Q: How can a small helical binder grip a site where greasy and aromatic side chains lie among acidic ones? The target is a clostridial protein of the nuclear transport factor 2 family.

Target: MTVEERLEALEKELQQLKDVQAIKELKSKYLYAMDTKDWETFASTMAPDIETSYSDGKLKFHGPKEVTDYISSTMPKTEVTLHQGHNPQIWFESDTVAYGKWYLRDELIFDKGDPYEGLEIKGSAIYTDKYVKIDGQWFIQDTGYIRVYEESFQRDSTHRVRISMFRPSTKKKKIAKRKTVKED

Starting binder: VAGLSPAEKFFLLQENLAKVGFEVTLESLHIIRQKAKRNGVDPKTAFDAVAELGYKDPEAAKRFFEEG

This is the structural model for those sequences.
């Protein structure tokens, strides 16, 4: 094996490791955007021709706008959400096509003012994703999940959301105006 | 049914639809929101109506969830 052949093999292996890391960051960005309700960022993670299917094929969406409109409608600011992706298995079909399998842990708290106020739902799911690389950037091409288990709880007086980034607060606005910035 | 919290209505809806072999889950809640949005109905109003239907006519409530 020549030095040039070894360098090419190492460069290919390095690129694959970089692609794995980029795909992990892509999925993390998707989940973070969902929980922070950053729907612009959420939409930006998806390929232009993304296909999704929910509810045993009854709910199908095409393109980032339709997917985002659906998902955002299920997670108003009165619903506090946690979506944690774990244990990724990522493999490649080609330099530009990859797949991912993620364990999801989720928690949904229907806060004051939500149509489902006082309900909490917890569970886990397995995401099965397809990713595509377009102009050097990875996007979600297909995503869906199977529920592993789901539990629901009635929250009582001991289960109060004391702090939420989605609640307006006059005190929080006043504190933000007194931000201290050390400049050099 | 009257005077129940939204969470209590959810569990009552689960109980009533279990009688007709339907499991009410998070997906069911998403269906209510989607159908409310499609028909221009407030989601809380839609949920209350479905919970009431589940109490009065569980088979009709089941059809609501099973129909597109």
């Amino acid at each position: 094996m020549t030095v040039e052949e070894r360098l090419e093999a190492l460069e290919k292996e390095l690129q694959q490791l970089k692609d794995v890391q980029a795909i992990k960051e892509l999925k993390s960005k998707y989940l973070y955007a969902m929980d922070t309700k950053d729907w612009e960022t959420f939409a930006s993670t998806m390929a232009p021709d993304i296909e999704t299917s929910y509810s045993d094929g009854k709910l199908k969406f095409h393109g980032p706008k339709e997917v985002t409109d659906y998902i955002s409608s299920t997670m108003p600011k009165t619903e506090v959400t946690l979506h944690q992706g774990h244990n990724p298995q990522i493999w490649f079909e080609s330099d530009t096509v990859a797949y991912g399998k993620w364990y999801l842990r989720d928690e949904l708290i229907f806060d004051k003012g939500d149509p489902y106020e006082g309900l909490e739902i917890k569970g886990s799911a397995i995401y099965t994703d397809k990713y595509v690389k377009i102009d050097g950037q990875w996007f979600i091409q297909d995503t869906g999940y199977i529920r592993v288990y789901e539990e629901s709880f009635q929250r009582d007086s001991t289960h109060r959301v004391r702090i939420s980034m989605f609640r307006p607060s006059t005190k929080k606005k006043k504190i933000a105006k007194r931000k201290t910035v050390k400049e050099d | 049914v009257a005077g129940l919290s939204p969470a209590e209505k959810f569990f009552l809806l689960q109980e009533n639809l279990a009688k007709v072999g339907f499991e009410v889950t998070l997906e069911s809640l998403h269906i209510i929101r989607q159908k409310a949005k499609r028909n221009g109905v407030d989601p809380k109003t839609a949920f209350d109506a479905v919970a009431e239907l589940g109490y009065k006519d569980p088979e009709a409530a089941k059809r609501f969830f099973e129909e597109g």

A: It has to cover nonpolar surface while leaving nearby charges access to water or a partner. All structures and outcomes here are model predictions, and experiments could disagree. Each mutant is compared with the template, the best binder so far, and replacements always refer to the binder.

Q: Pro6 rests against target Tyr116 and Glu117; Leu26 meets target Leu108, Ile121 and, through a backbone hydrogen bond, Glu150. Would I regret ordering p.Pro6Tyr + p.Leu26Asn?

A: Probably; predicted binding gets much worse. Neither new residue keeps a steady contact, and backbone bonds to target Glu117 and Tyr116 disappear. Polar asparagine may suit leucine's greasy patch poorly.

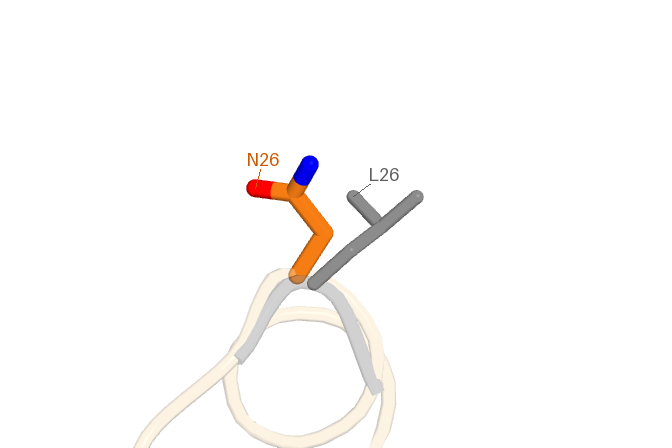
p.Leu26Asn, with the old binder overlaid on the new pose, old side chain gray and new orange; target residues, blue elsewhere, are too distant to draw. Each close-up shows one of several predicted models, with close polar atoms joined by dashes; some don't hold up in repeat predictions, and the text doesn't count them.

Q: Starting from those same contacts, would p.Pro6Arg + p.Leu26Lys hurt binding?

A: Yes, it's predicted to hurt badly. The binder changes pose and both positions lose their hold. Burying lysine's charge is plausibly costly, though arginine may contribute.

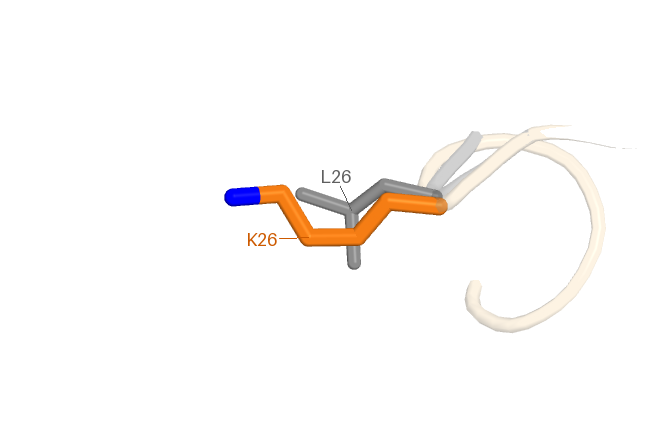
p.Leu26Lys, with the old binder overlaid on the new pose and no target residue near enough to draw.

Q: Leu29 lies against target Tyr116 and makes a backbone hydrogen bond to it. Assess whether p.Leu26Ile + p.Leu29Asp damages binding.

A: It does; modelled binding suffers greatly. Ile26 preserves leucine's contacts, but Asp29 sits near target Glu79, which loses its salt bridge to binder Arg33. Repulsion between acids is a likely cause.

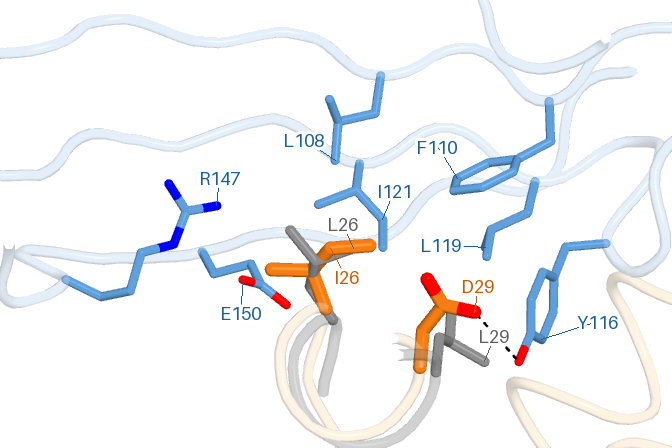
p.Leu26Ile + p.Leu29Asp among target Leu108, Phe110, Tyr116, Ile121 and Glu150.

Q: Glu8 grazes target Gln154, and Lys44 touches target Pro115. What does p.Glu8His + p.Lys44Asn do?

A: It weakens predicted binding. Both contacts persist, while binder Gln34 loses its hydrogen bond to target Ser73. The contacts offer no clear explanation.

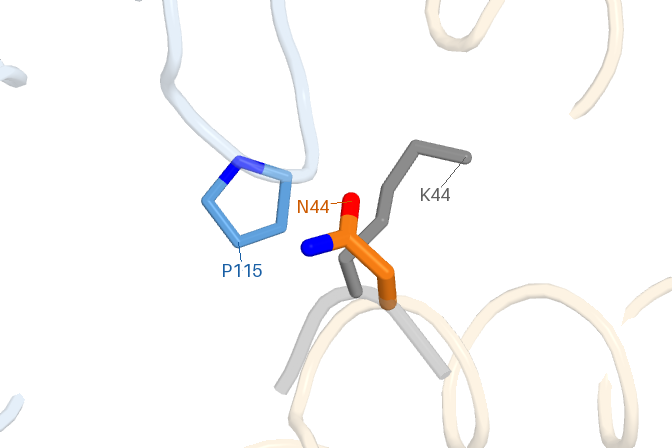
p.Lys44Asn beside target Pro115.

Q: Gln14 just reaches target Ser152, and Lys37 brushes target Asp69 and Ser73. Is p.Gln14Lys + p.Lys37Arg an order I'd regret?

A: Not really; predicted binding is about unchanged, so the template stays. Both residues remain peripheral. The Gln34 bond to target Ser73 vanishes here too, suggesting it matters little.

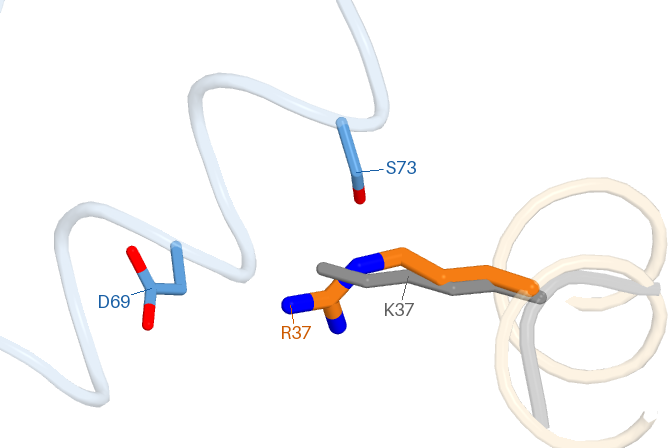
p.Lys37Arg near target Asp69 and Ser73.

Q: Pro43 and Lys44 both lean on target Pro115. Would p.Pro43Lys + p.Lys44Ile hurt binding?

A: Yes, the predicted loss is large. Both still touch target Pro115, so contacts explain little. Proline's rigidity may help organize the start of the third helix.

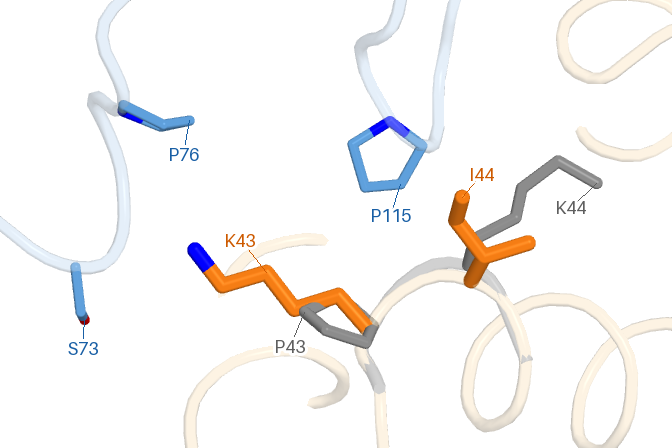
p.Pro43Lys + p.Lys44Ile with target Ser73, Pro76 and Pro115.

Q: Ala7, in the first helix, bonds backbone to backbone with target Glu117 and touches Gly118, Leu119 and Gln154. Assess whether p.Ala7Thr + p.Leu26Ser, which also alters the leucine against target Leu108 and Ile121, damages binding.

A: It does; computed binding suffers. Thr7 hydrogen-bonds to the target backbone and Ser26 adds a bond to target Glu150, but contact with target Leu108 goes. New polar bonds apparently fail to repay lost nonpolar burial.

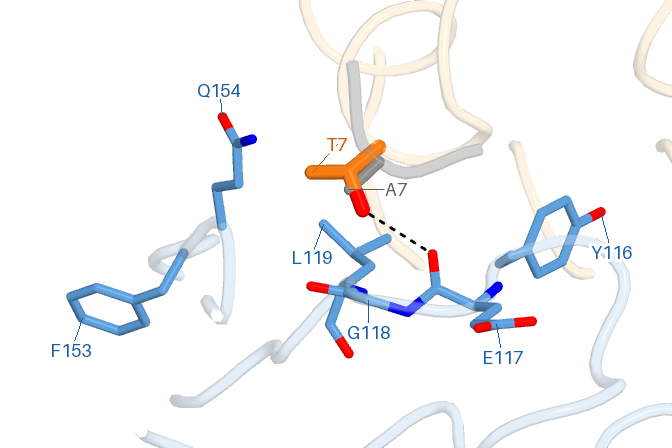
p.Ala7Thr beside target Glu117, Gly118, Leu119 and Gln154.

Q: Phe10 covers target Leu119 and Ser152, while Pro43 meets target Pro115. What does p.Phe10Trp + p.Pro43Tyr do?

A: It sharply weakens predicted binding. Trp10 hydrogen-bonds to target Ser152, but Tyr43 leaves target Pro115, and backbone bonds to target Glu117 and Tyr116 break. The larger rings may disturb the fit.

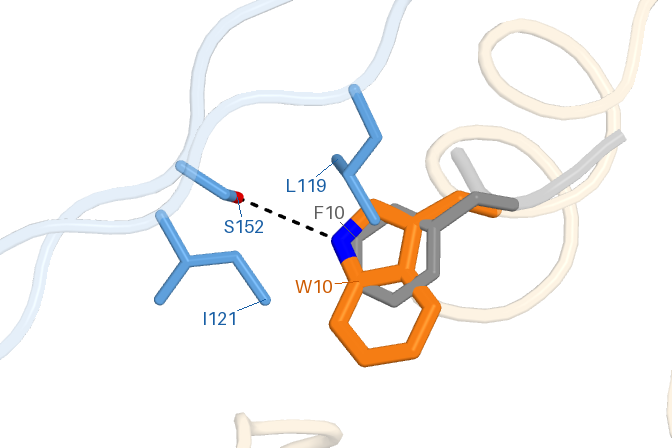
p.Phe10Trp with target Leu119, Ile121 and Ser152.

Q: Leu29 holds target Tyr116, and Glu66 skims target Lys58. Would I regret p.Leu29Glu + p.Glu66Ser?

A: Probably; modelled binding gets far worse. The pose changes and neither residue keeps a steady contact. As with aspartate, an acid seems ill-suited to position 29.

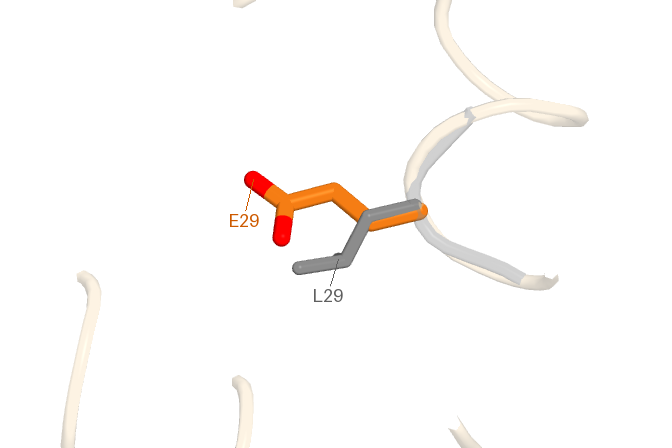
p.Leu29Glu, with the old binder overlaid on the new pose and no target residue within drawing range.

Q: Phe11 spans target Leu119, Ser152, Phe153 and Gln154. Would p.Phe11Tyr + p.Leu29Lys, again replacing the leucine beside target Tyr116, hurt?

A: Yes, it's predicted to hurt severely. Both positions disengage in a different pose. Position 29 may dislike either charge, although the added hydroxyl at 11 could also interfere.

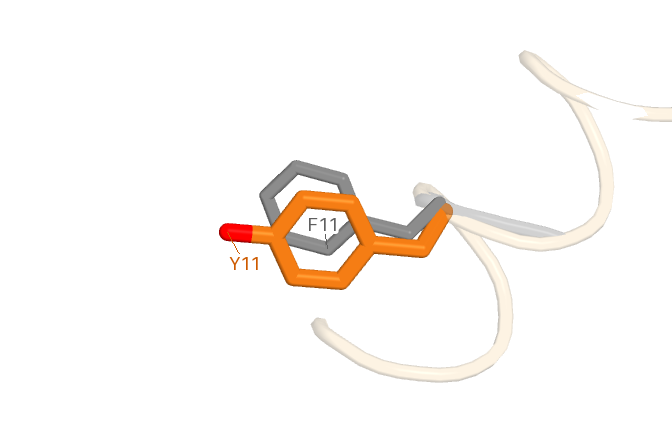
p.Phe11Tyr, with the old binder overlaid on the new pose and no target residue close enough to show.

Q: In the second helix, Arg33 touches target Pro76 and Tyr116 and salt-bridges to Glu79 and Asp114. Gln34 touches target Tyr70 and bonds to Ser73. Assess whether p.Arg33Lys + p.Gln34Tyr damages binding.

A: It doesn't; predicted binding improves, and this becomes the template. Lys33 retains the salt bridges and adds target Thr74 and Pro115. Tyr34 settles against target Phe61 and Tyr70, while binder His30 gains a bond to target Glu79. Aromatic contact with preserved charge pairing probably helps, though neither replacement is isolated.

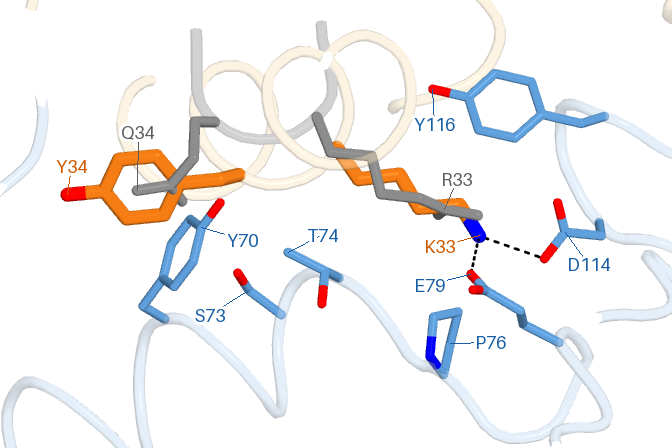
p.Arg33Lys + p.Gln34Tyr among target Tyr70, Thr74, Pro76, Glu79, Asp114 and Tyr116.

Q: Leu29 and Phe47 both contact target Tyr116. What does p.Leu29Phe + p.Phe47Tyr do to this template?

A: It greatly weakens computed binding. Both keep that contact and Phe29 also reaches target Phe110 and Leu119, but binder His30 loses target Met75 and Glu79. Extra bulk may displace the second helix.

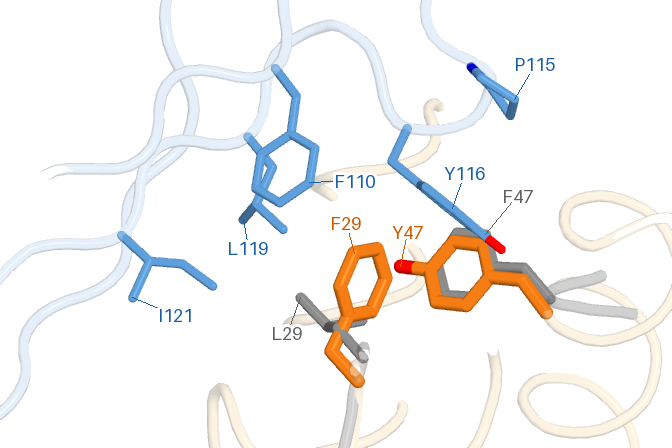
p.Leu29Phe + p.Phe47Tyr around target Phe110, Tyr116 and Leu119.

Q: Lys33 pairs with target Glu79 and Asp114, and Glu66 now rests on target Lys58. Would I regret ordering p.Lys33Phe + p.Glu66Arg?

A: Probably; predicted binding is far worse, and the binder cannot be placed reliably. Any reason is tentative, but phenylalanine cannot form those salt bridges, and arginine might repel target Lys58.

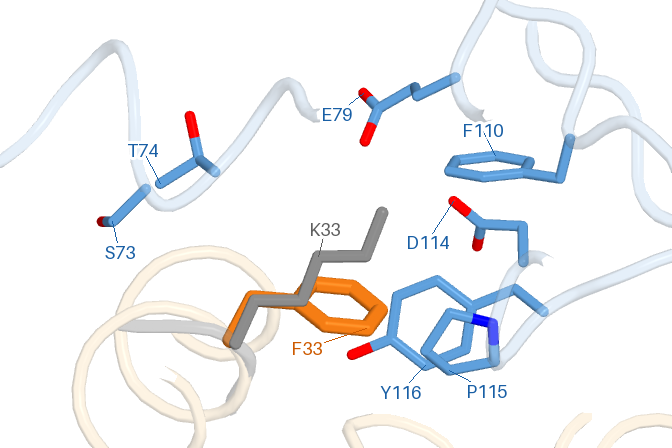
p.Lys33Phe, overlaid on the template's pose, near target Glu79, Asp114 and Tyr116.

Q: His30 touches target Thr74 and Met75 and hydrogen-bonds to Glu79; Lys37 lies against target Ser73. Would p.His30Arg + p.Lys37Tyr hurt?

A: No, it's predicted to help, and it becomes the template. Arg30 salt-bridges to target Glu79 and bonds to the backbone of target Thr74, while Tyr37 covers target Asp69 and Ser73. Better charge pairing and broader coverage could both contribute.

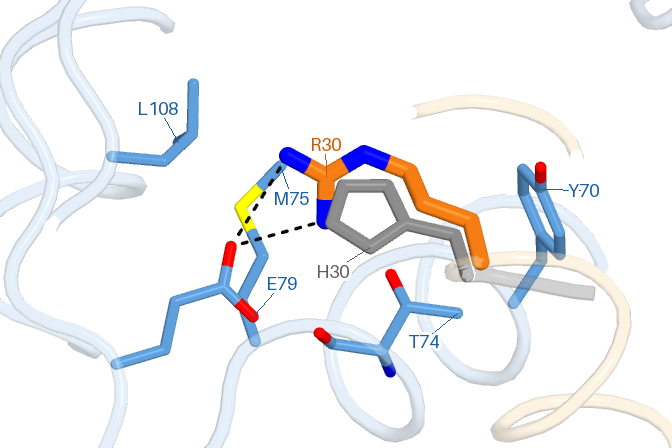
p.His30Arg with target Tyr70, Thr74, Met75 and Glu79.

Q: Glu27 hydrogen-bonds to target Ser55, including its backbone, and Lys44 touches target Pro115. Assess whether p.Glu27Asp + p.Lys44Pro damages binding.

A: It does; modelled binding suffers. Asp27 bonds to target Tyr145 instead, perhaps being too short for the original bonds. Pro44 keeps its contact but may strain its helix.

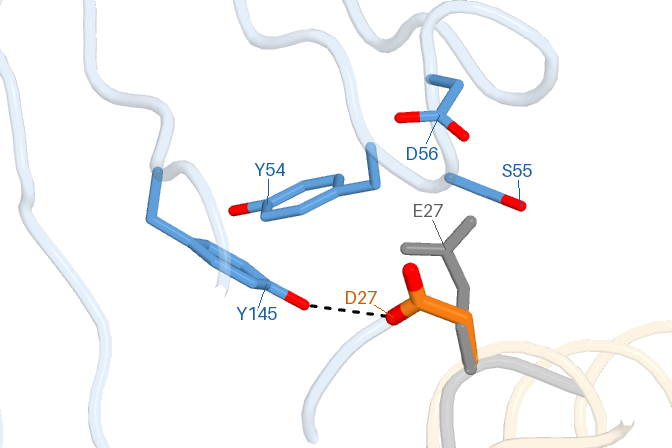
p.Glu27Asp near target Ser55, Asp56 and Tyr145.

Q: Leu26 still meets target Leu108 and Ile121, and Leu29 target Tyr116. What does p.Leu26Phe + p.Leu29Tyr do?

A: It weakens predicted binding substantially. Phe26 adds target Tyr145 and Arg147, and Tyr29 bonds to target Glu79, yet binder Lys33 loses target Pro76 and Pro115. The rings probably crowd the interface despite touching more of it.

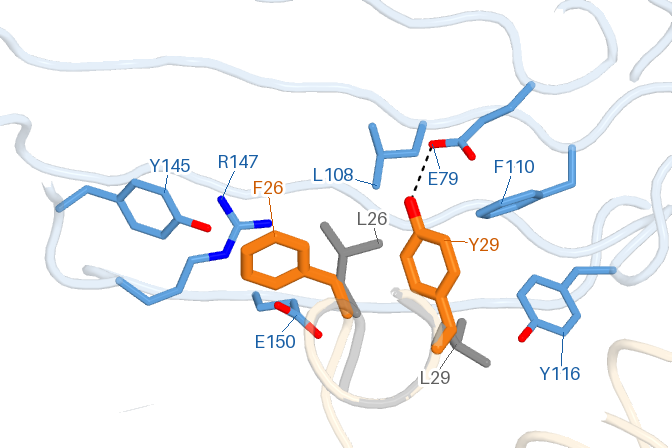
p.Leu26Phe + p.Leu29Tyr among target Glu79, Leu108, Phe110, Tyr116, Tyr145 and Arg147.

Q: Which design comes out best?

A: The one carrying p.His30Arg + p.Arg33Lys + p.Gln34Tyr + p.Lys37Tyr, which has a confidently modelled interface and better predicted binding than the start.

Final binder: VAGLSPAEKFFLLQENLAKVGFEVTLESLRIIKYKAYRNGVDPKTAFDAVAELGYKDPEAAKRFFEEG

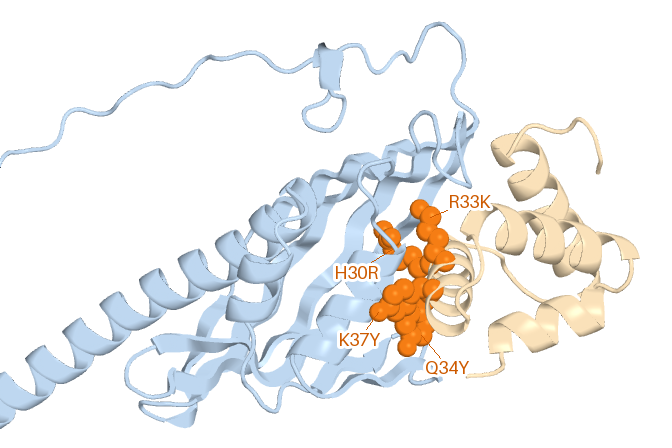
The final complex, target pale blue and binder pale orange, with changed side chains as orange spheres.

Q: What does this target want from a binder?

A: The predictions favor a second helix with leucines at 26 and 29 against target Leu108, Ile121 and Tyr116, and Glu27 reaching target Ser55. They favor positive side chains at 30 and 33 facing the acidic patch of target Glu79 and Asp114, with tyrosines at 34 and 37 over target Phe61, Tyr70 and Ser73. Binder Pro6, Ala7, Phe10 and Phe11 cover the region around target Glu117 and Leu119, while binder Pro43, Lys44 and Phe47 flank target Pro115 and Tyr116.

Replacements come in pairs, so individual effects remain inferences. Still, the predictions argue against polar, charged or bulky aromatic residues at 26 and 29, removing the charge at 33, replacing the prolines, and assuming that extra contacts mean a better fit.